Phe53 is the landmark of this site: an aromatic side chain on a target strand, within reach of a binder that lays helices across it. The target is a GerMN domain-containing protein from Acidobacteriota. Around Phe53 the surface is mixed. Thr32, Leu34 and Gln51 lie to one side, Val104, Trp114 and Tyr116 form a greasy strand patch, and charge comes from acidic Glu47, Asp56, Asp111 and Glu118 and from basic Lys154.

Every structure and every verdict on binding below is computed; none has been measured.

Target sequence: MRKKLYILSAIALLLTVTAHAPSAAAPHTFHTSLMRVEYNRQEQLVEVSIQVFSHDLENILSRRSKKRIRLDKTPEAAKLALAYLNDAVNLKNRDGQLKTFSWVGMESQADAVWLYVETKMPEGLDGAQIRNRIFFDLLEDQVNLVHFKYDGKKADLSFKRGEDFKAIPETQPDKK

The starting design is a 78-residue minibinder with a long first helix, a two-stranded hairpin and a second helix. On helix 1, Arg15 and Tyr18 pack on target Phe53, while Arg22 hydrogen-bonds to Thr32 and Gln51. On the hairpin, Phe36 and Phe46 cover Val104 and Tyr116, and Arg44 forms salt bridges with Glu47 and Glu118. On helix 2, Leu64 and Ile67 reach Phe53 from the other side.

Starting binder: MKSIKELEEELKKLREEYDKLRIKLFANGKAPDIYFTRDKNGERTFEIDEDPYSDAGKEAIKILEKIKKVREKIRAKQ

A model of the two together, with the target as the first chain:
Amino acid sequence: MRKKLYILSAIALLLTVTAHAPSAAAPHTFHTSLMRVEYNRQEQLVEVSIQVFSHDLENILSRRSKKRIRLDKTPEAAKLALAYLNDAVNLKNRDGQLKTFSWVGMESQADAVWLYVETKMPEGLDGAQIRNRIFFDLLEDQVNLVHFKYDGKKADLSFKRGEDFKAIPETQPDKK
Amino acid sequence: MKSIKELEEELKKLREEYDKLRIKLFANGKAPDIYFTRDKNGERTFEIDEDPYSDAGKEAIKILEKIKKVREKIRAKQ
């Protein structure tokens, strides 16, 4: 069964926030990853989608396994990717219990790869904390962007090298 | 006949362009439309909407293809 949801998005709002950035130095190169975290209340699952460059994932998996890993040719690539994600992405429920992700799948899109994992979490995301350390051991200027959607709420976090667990933020303050 | 240094500069530029579009794609939640579900055996899986991409998503894929080509050129020189 497929659903299509058409949501008007505030791309102009994102650009407006970027316009507030201070103008300090020459253009800076950074690397990103994107993570989307959704809560499926019917299944009581946290569903996680991650997009990274395929080359970066191959590099970290090759380093960790001490062998050349190609996502499209190495049979154990998915298992190695899952193990890496469980090390690099850490989710605690409201009671401080760490969750272990299970593999759902992956797909390649030219030089990008989407990774899909999930974990059972009957408590939902209220009071949860997350840490995202993807590629901090590989890339110096990595920024990990996390978008949450759960229980009618939306939120964003980012992670840079040296940052630890963050509380999943509540939505906007009261409107005047 | 670009040098490795010139190819690495080109790669850096393409990755920067892609990062701008990646945020737009993900923030919109429209491409790809991916739904976690169950297969006939009850195992968790995902479905992809057959029409997954906006115009920005199509542009992002073109950049990813250019990145792939530049990386293959670098590999060929090593």

Each step changes the baseline, meaning the best design so far.

## Step 1: G29D and D33E

These two mutations sit in the loop between helix 1 and the hairpin. Together they come out ahead in the prediction, and the pair becomes the baseline. Neither original residue has a steady target contact. Asp29 now forms a salt bridge with target Lys154, while Glu33 only comes near Lys149. Helix 1 loses the packing of Glu16 on Thr29. The likely reason for the gain is opposite charge: an acid now faces a lysine where glycine offered no side chain, though the pair was only tested together.

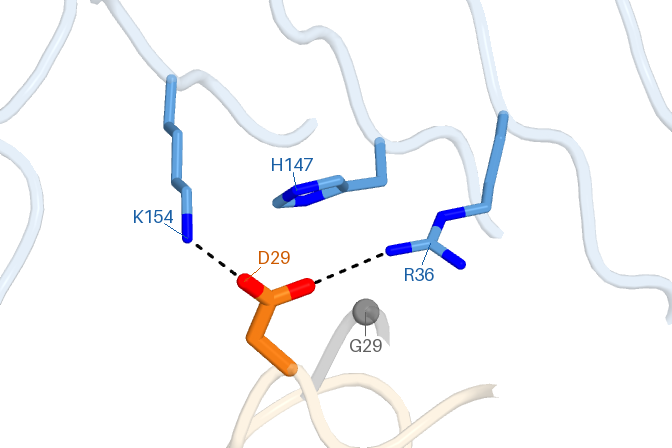
Close-up of G29D, with the old side chain gray, the new one orange and target residues Arg36, His147 and Lys154 blue. Only one of the repeated predictions is pictured each time, with dashes for its possible hydrogen bonds; a bond that most other predictions lack is treated as absent in the text.

## Step 2: I23V and L64W

One mutation trims a helix 1 side chain; the other enlarges one on helix 2. The pair is predicted to be deleterious, so the baseline stands. Val23 keeps the packing on target Thr32 that Ile23 had. Leu64 packs on Phe53 and Ala112, whereas Trp64 packs on Ala110 and Asp111. The whole pose shifts, and binder Arg15 loses its packing on Phe53 and its hydrogen bonds to His31 and His55. Tryptophan is probably too bulky for the space leucine fills beside Phe53.

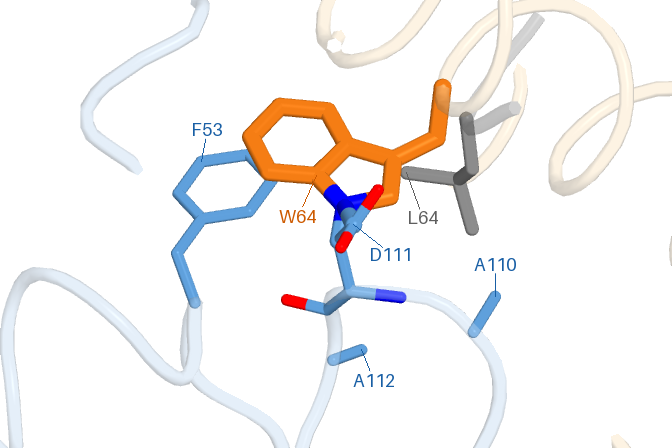
Close-up of L64W, with target residues Phe53, Ala110, Asp111 and Ala112.

## Step 3: I23F and R44Y

Here a larger side chain enters helix 1, and an aromatic replaces an arginine on the second strand. The combination comes out behind in the prediction and is not carried forward. Phe23 leaves target Thr32 and packs on Phe30 and Leu145 instead. Arg44 had salt bridges with Glu47 and Glu118 and packed on Leu45, Val104 and Glu118. Tyr44 keeps only the packing on Val104 and a hydrogen bond to Glu118. Binder Arg38 also loses its salt bridge with Glu43. A plausible cause is the loss of positive charge beside an acidic stretch, but Phe23 may share the blame.

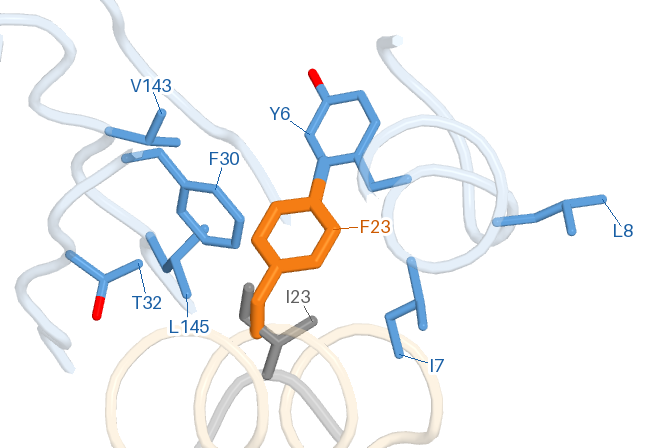
Close-up of I23F, with target residues Tyr6, Ile7, Leu8, Phe30, Thr32, Val143 and Leu145.

## Step 4: F36L and Y53H

The first mutation is on the first strand, the second in the loop leading to helix 2. This pair is expected to hurt, and the baseline is unchanged. Phe36 packs on target Glu47, Val48, Val104 and Tyr116; Leu36 keeps all of these but Val48. Tyr53 gives up a hydrogen bond to Gln109, and His53 finds no steady contact. Farther away, Arg15 trades its contacts with His31, Phe53 and His55 for a salt bridge with Asp111. Leucine is smaller than phenylalanine and not aromatic, which may weaken the cover over this patch, but the two mutations cannot be separated.

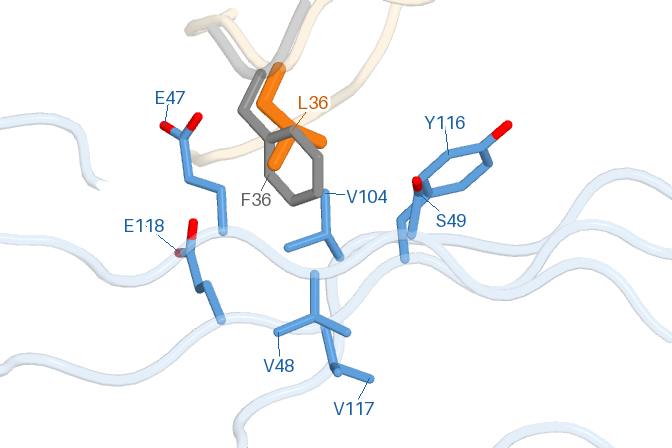
Close-up of F36L, with target residues Glu47, Val48, Ser49, Val104, Tyr116, Val117 and Glu118.

## Step 5: F46A and I48L

Both mutations are on the second strand, facing the target's Glu107 to Tyr116 region. They are predicted to be strongly beneficial, and both join the baseline. Phe46 packs on Gly105, Glu107 and Tyr116, while Ala46 touches only Tyr116. In exchange, Leu48 makes much more of its place than Ile48, which barely met Glu107. It packs on Glu107, Gln109 and Trp114, and its backbone hydrogen-bonds to Glu107. Nearby, binder Pro32 now packs on Trp114 and Ile34 on Ser49. One reading is that the smaller side chain at 46 lets the hairpin sit better, though the step does not show how much each mutation contributes.

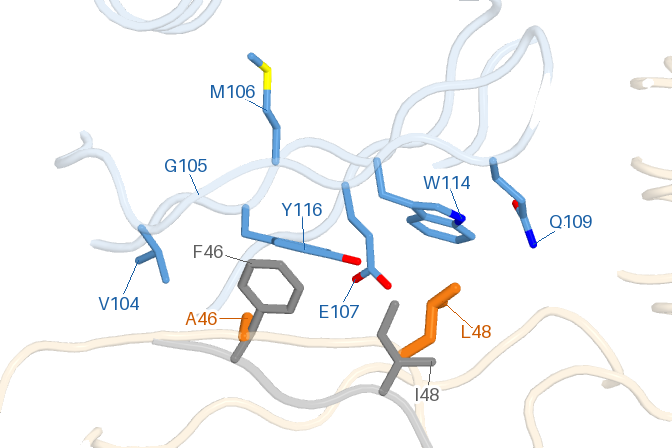
Close-up of F46A and I48L, with target residues Val104, Gly105, Met106, Glu107, Gln109, Trp114 and Tyr116.

## Step 6: A46I and R75E

Position 46 grows again, and a charge is reversed near the end of helix 2. The result comes out behind in the prediction, so Ala46 and Arg75 stay. Ile46 gains packing on target Val104 while keeping Tyr116. Glu75 pairs with Arg68, where Arg75 sat close to the like charges of Arg68 and Arg70. Yet the new contacts of Pro32 with Trp114 and Ile34 with Ser49 disappear, as does that of Phe26 with Asp156. The bulk of isoleucine may be what disturbs the neighboring contacts.

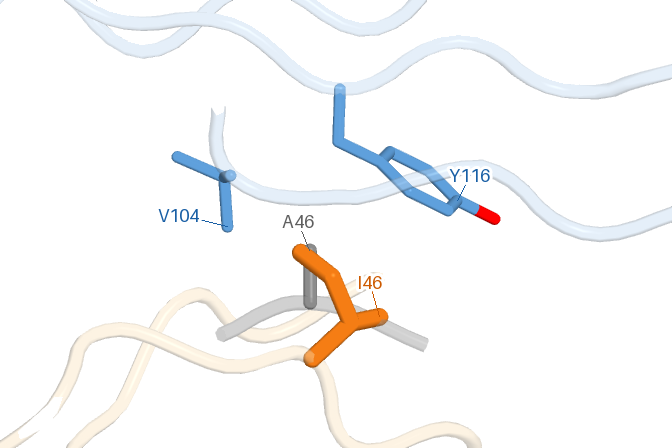
Close-up of A46I, with target residues Val104 and Tyr116.

## Step 7: R22Q and E33R

One mutation removes a charge from the middle of helix 1, and the other reverses one in the loop. Together they are predicted to be deleterious, and neither is kept. Arg22 hydrogen-bonds to the backbone and side chain of target Thr32 and to Gln51, and packs on Thr32, Ser33 and Leu34. Gln22 retains only Gln51 and Leu34. Glu33 gives up a salt bridge with Arg36, and Arg33 ends up near Lys149, a like charge. Both changes could plausibly cost something: a shorter polar side chain at 22, and a positive charge set near a lysine at 33.

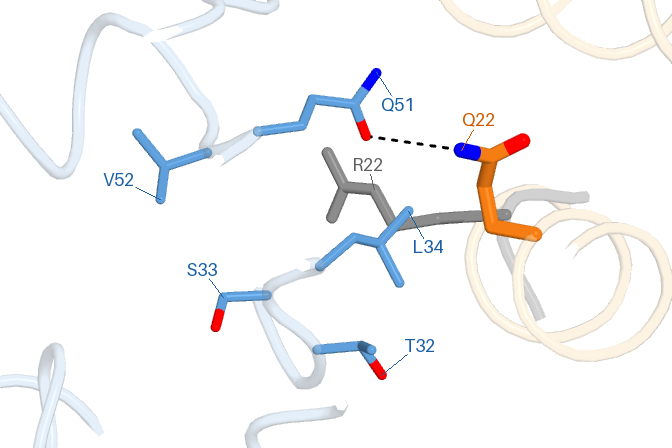
Close-up of R22Q, with target residues Thr32, Ser33, Leu34, Gln51 and Val52.

## Step 8: R22H and Y53L

Position 22 changes again, this time along with the loop tyrosine. The forecast is a large loss, and the baseline holds. His22 keeps a hydrogen bond to target Gln51 and packs on it and on Leu34, but every contact with Thr32 is gone. Asp19 of the binder also loses its backbone hydrogen bond to Thr32 and its packing on His31. Tyr53 barely touched Gln109, and Leu53 touches nothing steadily. Histidine is probably too short to replace arginine's reach, although Y53L remains a possible contributor.

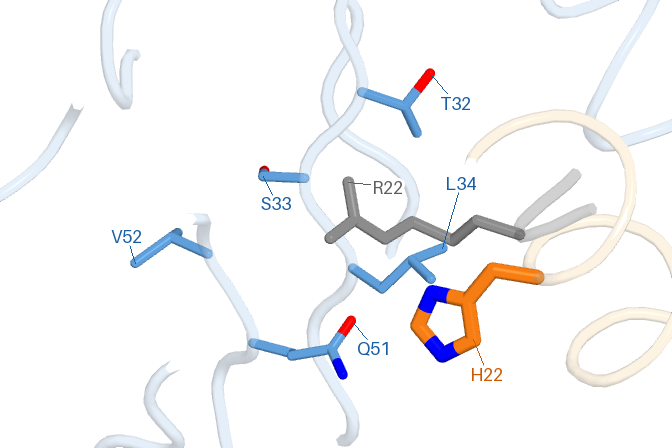
Close-up of R22H, with target residues Thr32, Ser33, Leu34, Gln51 and Val52.

## Step 9: F36N and L64F

A polar side chain replaces Phe36 on the first strand, and an aromatic replaces Leu64 on helix 2. This variant falls far behind in the prediction and is dropped. Phe36 packs on target Glu47, Val104 and Tyr116, and Leu64 on Phe53 and Ala112. For the variant, the model does not settle on a trustworthy arrangement, so its new contacts cannot be read. Putting polar asparagine against a largely greasy patch is a likely problem, but the pairing leaves the cause open.

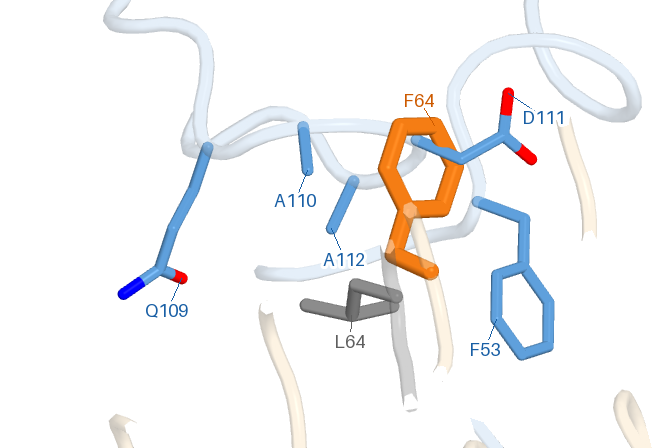
Close-up of L64F, the variant laid onto the earlier design's pose, with target residues Phe53, Gln109, Ala110, Asp111 and Ala112.

## Step 10: Y18F and E47K

The helix 1 mutation removes a hydroxyl, and the strand mutation reverses a charge. The pair is predicted to be neutral, and the baseline is left as it was. Phe18 keeps the packing on target Phe53 but loses Tyr18's hydrogen bond to Gln51. Residue 47 only grazes Glu107 and Tyr116, as glutamate or as lysine. The shared aromatic ring may be what matters most at 18, unless the two mutations offset each other.

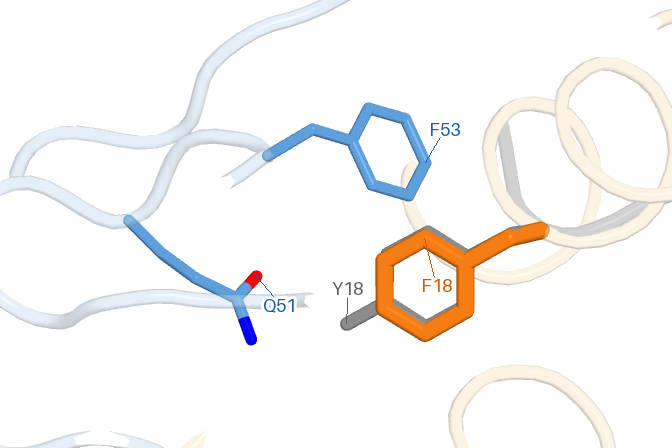
Close-up of Y18F, with target residues Gln51 and Phe53.

## Step 11: R22Q and E47K

Gln22 returns, now beside the lysine at 47. The pair comes out behind in the prediction, so Arg22 remains. As before, Gln22 holds target Gln51 and Leu34 but gives up its contacts with Thr32 and Ser33. Lys47 again makes only marginal contact, and Phe26 loses Asp156. Since E47K was part of a neutral pair one step earlier, the loss more likely comes from the missing arginine.

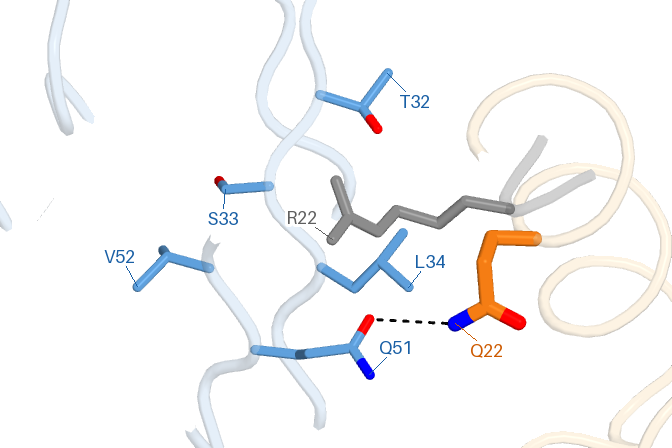
Close-up of R22Q beside Lys47, with target residues Thr32, Ser33, Leu34, Gln51 and Val52.

## Step 12: R22H and L48V

His22 is tried again, along with a shorter side chain at 48. A large loss is expected, and neither mutation is adopted. His22 once more keeps target Gln51 and Leu34 and loses Thr32. Val48 still packs on Trp114, and its backbone hydrogen-bonds to Glu107 and Tyr116, but the packing of Leu48 on Glu107 and Gln109 is gone. Both replacements are smaller than what they replace, and lost reach is a reasonable explanation at either site.

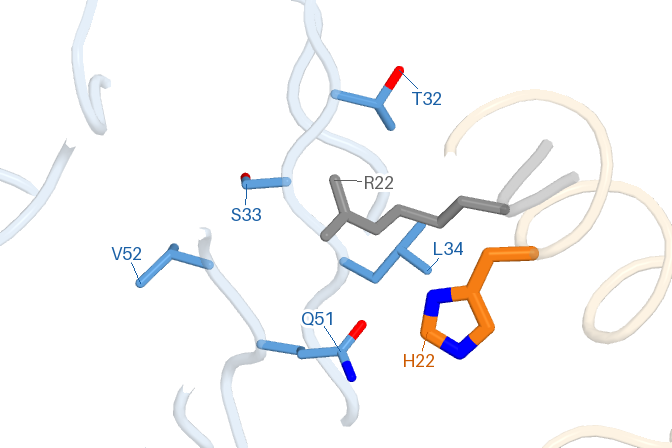
Close-up of R22H beside Val48, with target residues Thr32, Ser33, Leu34, Gln51 and Val52.

## Step 13: K30E and I67A

One mutation reverses a loop charge, and the other shrinks a helix 2 side chain. The pair is predicted to be beneficial and becomes the new baseline. Residue 30 has no steady target contact before or after. Ile67 packs on target Phe53 and Asp111, while Ala67 keeps only Asp111. Neighboring Lys68 now packs on Asp111 too, and Arg15 loses its hydrogen bond to His31. The contacts do not explain the gain, since direct packing on Phe53 actually falls.

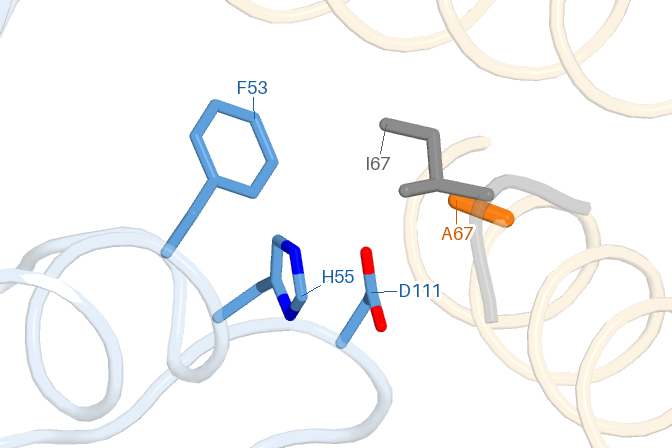
Close-up of I67A, with target residues Phe53, His55 and Asp111.

## Step 14: Y18F and A46F

Phe18 reappears, and the second strand regains the phenylalanine it had at the start. The outcome is predicted to be strongly deleterious, and the baseline keeps Tyr18 and Ala46. Phe46 packs on target Val104, Gly105, Met106, Glu107 and Tyr116, far more than Ala46 does. Meanwhile Arg15 swaps its salt bridge with Asp56 for one with Asp111, and Asp19 loses its packing on His31 and its backbone hydrogen bond to Thr32. With Y18F part of a neutral pair earlier, the bulk at 46 is the likelier cause, however many contacts it adds.

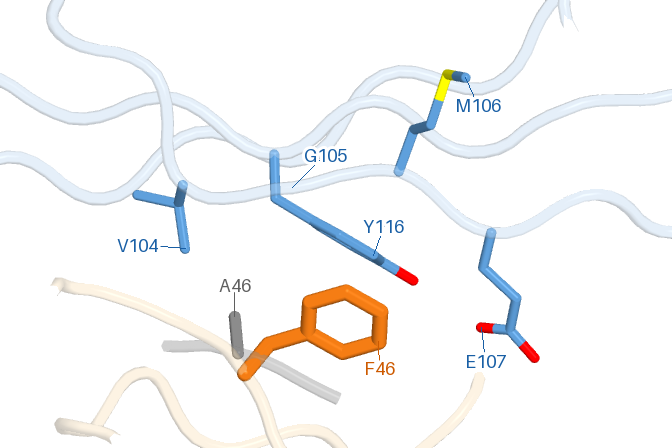
Close-up of A46F, with target residues Val104, Gly105, Met106, Glu107 and Tyr116.

## Step 15: F36M and L64F

Both positions have been changed before, and here each receives a different or repeated hydrophobic residue. The variant lands far behind in the prediction, leaving the baseline in place. Met36 keeps target Glu47, Val104 and Tyr116 and adds Val48. Phe64 abandons Phe53 and Gln109 for Ala110 and Asp111, keeping Ala112. The pose shifts, and Arg15 loses its salt bridge with Asp56. The larger ring at 64 probably does not fit where leucine does, though Met36 cannot be cleared.

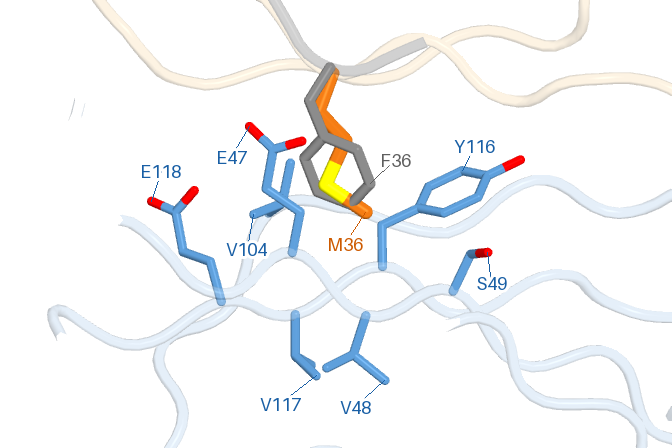
Close-up of F36M, with target residues Glu47, Val48, Ser49, Val104, Tyr116, Val117 and Glu118.

## The best design

The design from step 13 is the overall best, and it is predicted to be far better than the start. It carries G29D, K30E, D33E, F46A, I48L and I67A.

Final binder: MKSIKELEEELKKLREEYDKLRIKLFANDEAPEIYFTRDKNGERTAELDEDPYSDAGKEAIKILEKAKKVREKIRAKQ

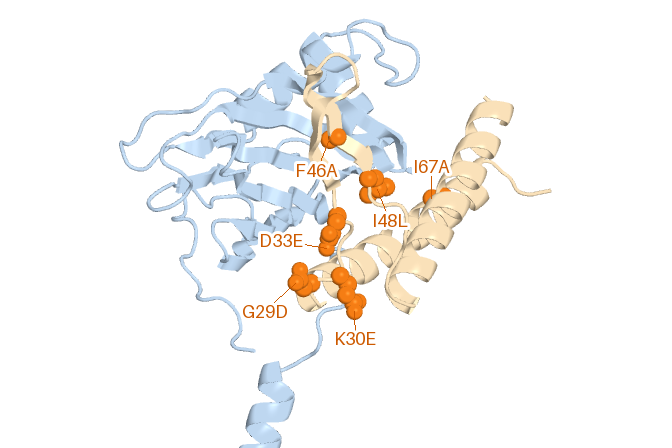
The whole final complex, target pale blue and binder pale orange, with the side chains that differ from the start as orange spheres.

## What this target wants from a binder

The predictions favor a long, positively charged side chain at binder position 22. Arg22 reaches target Thr32, Gln51 and Leu34 together, and glutamine and histidine come out behind each time they are tried, always with a partner mutation.

Around Phe53, they favor leucine at 64. Tryptophan and phenylalanine both lose ground there, again in pairs. An aromatic at 18 suits the same residue, and its hydroxyl may matter little. Alanine at 67 belongs to a winning pair, so filling every gap near Phe53 is not required.

Against the Val104, Trp114 and Tyr116 patch, the hairpin does best with phenylalanine at 36, a small residue at 46 and leucine at 48. Isoleucine and phenylalanine at 46 both fall behind, even with added contacts, so bulk there is best avoided.

Charge should complement the target. Arg44 faces Glu47 and Glu118, Arg15 faces Asp56, and Asp29 faces Lys154. Losing the arginine at 44, or placing a positive charge at 33 near Lys149, goes with a worse prediction, though neither was tested alone. The broader lesson is to judge a mutation by whether the surrounding contacts survive, not by how many new ones it makes.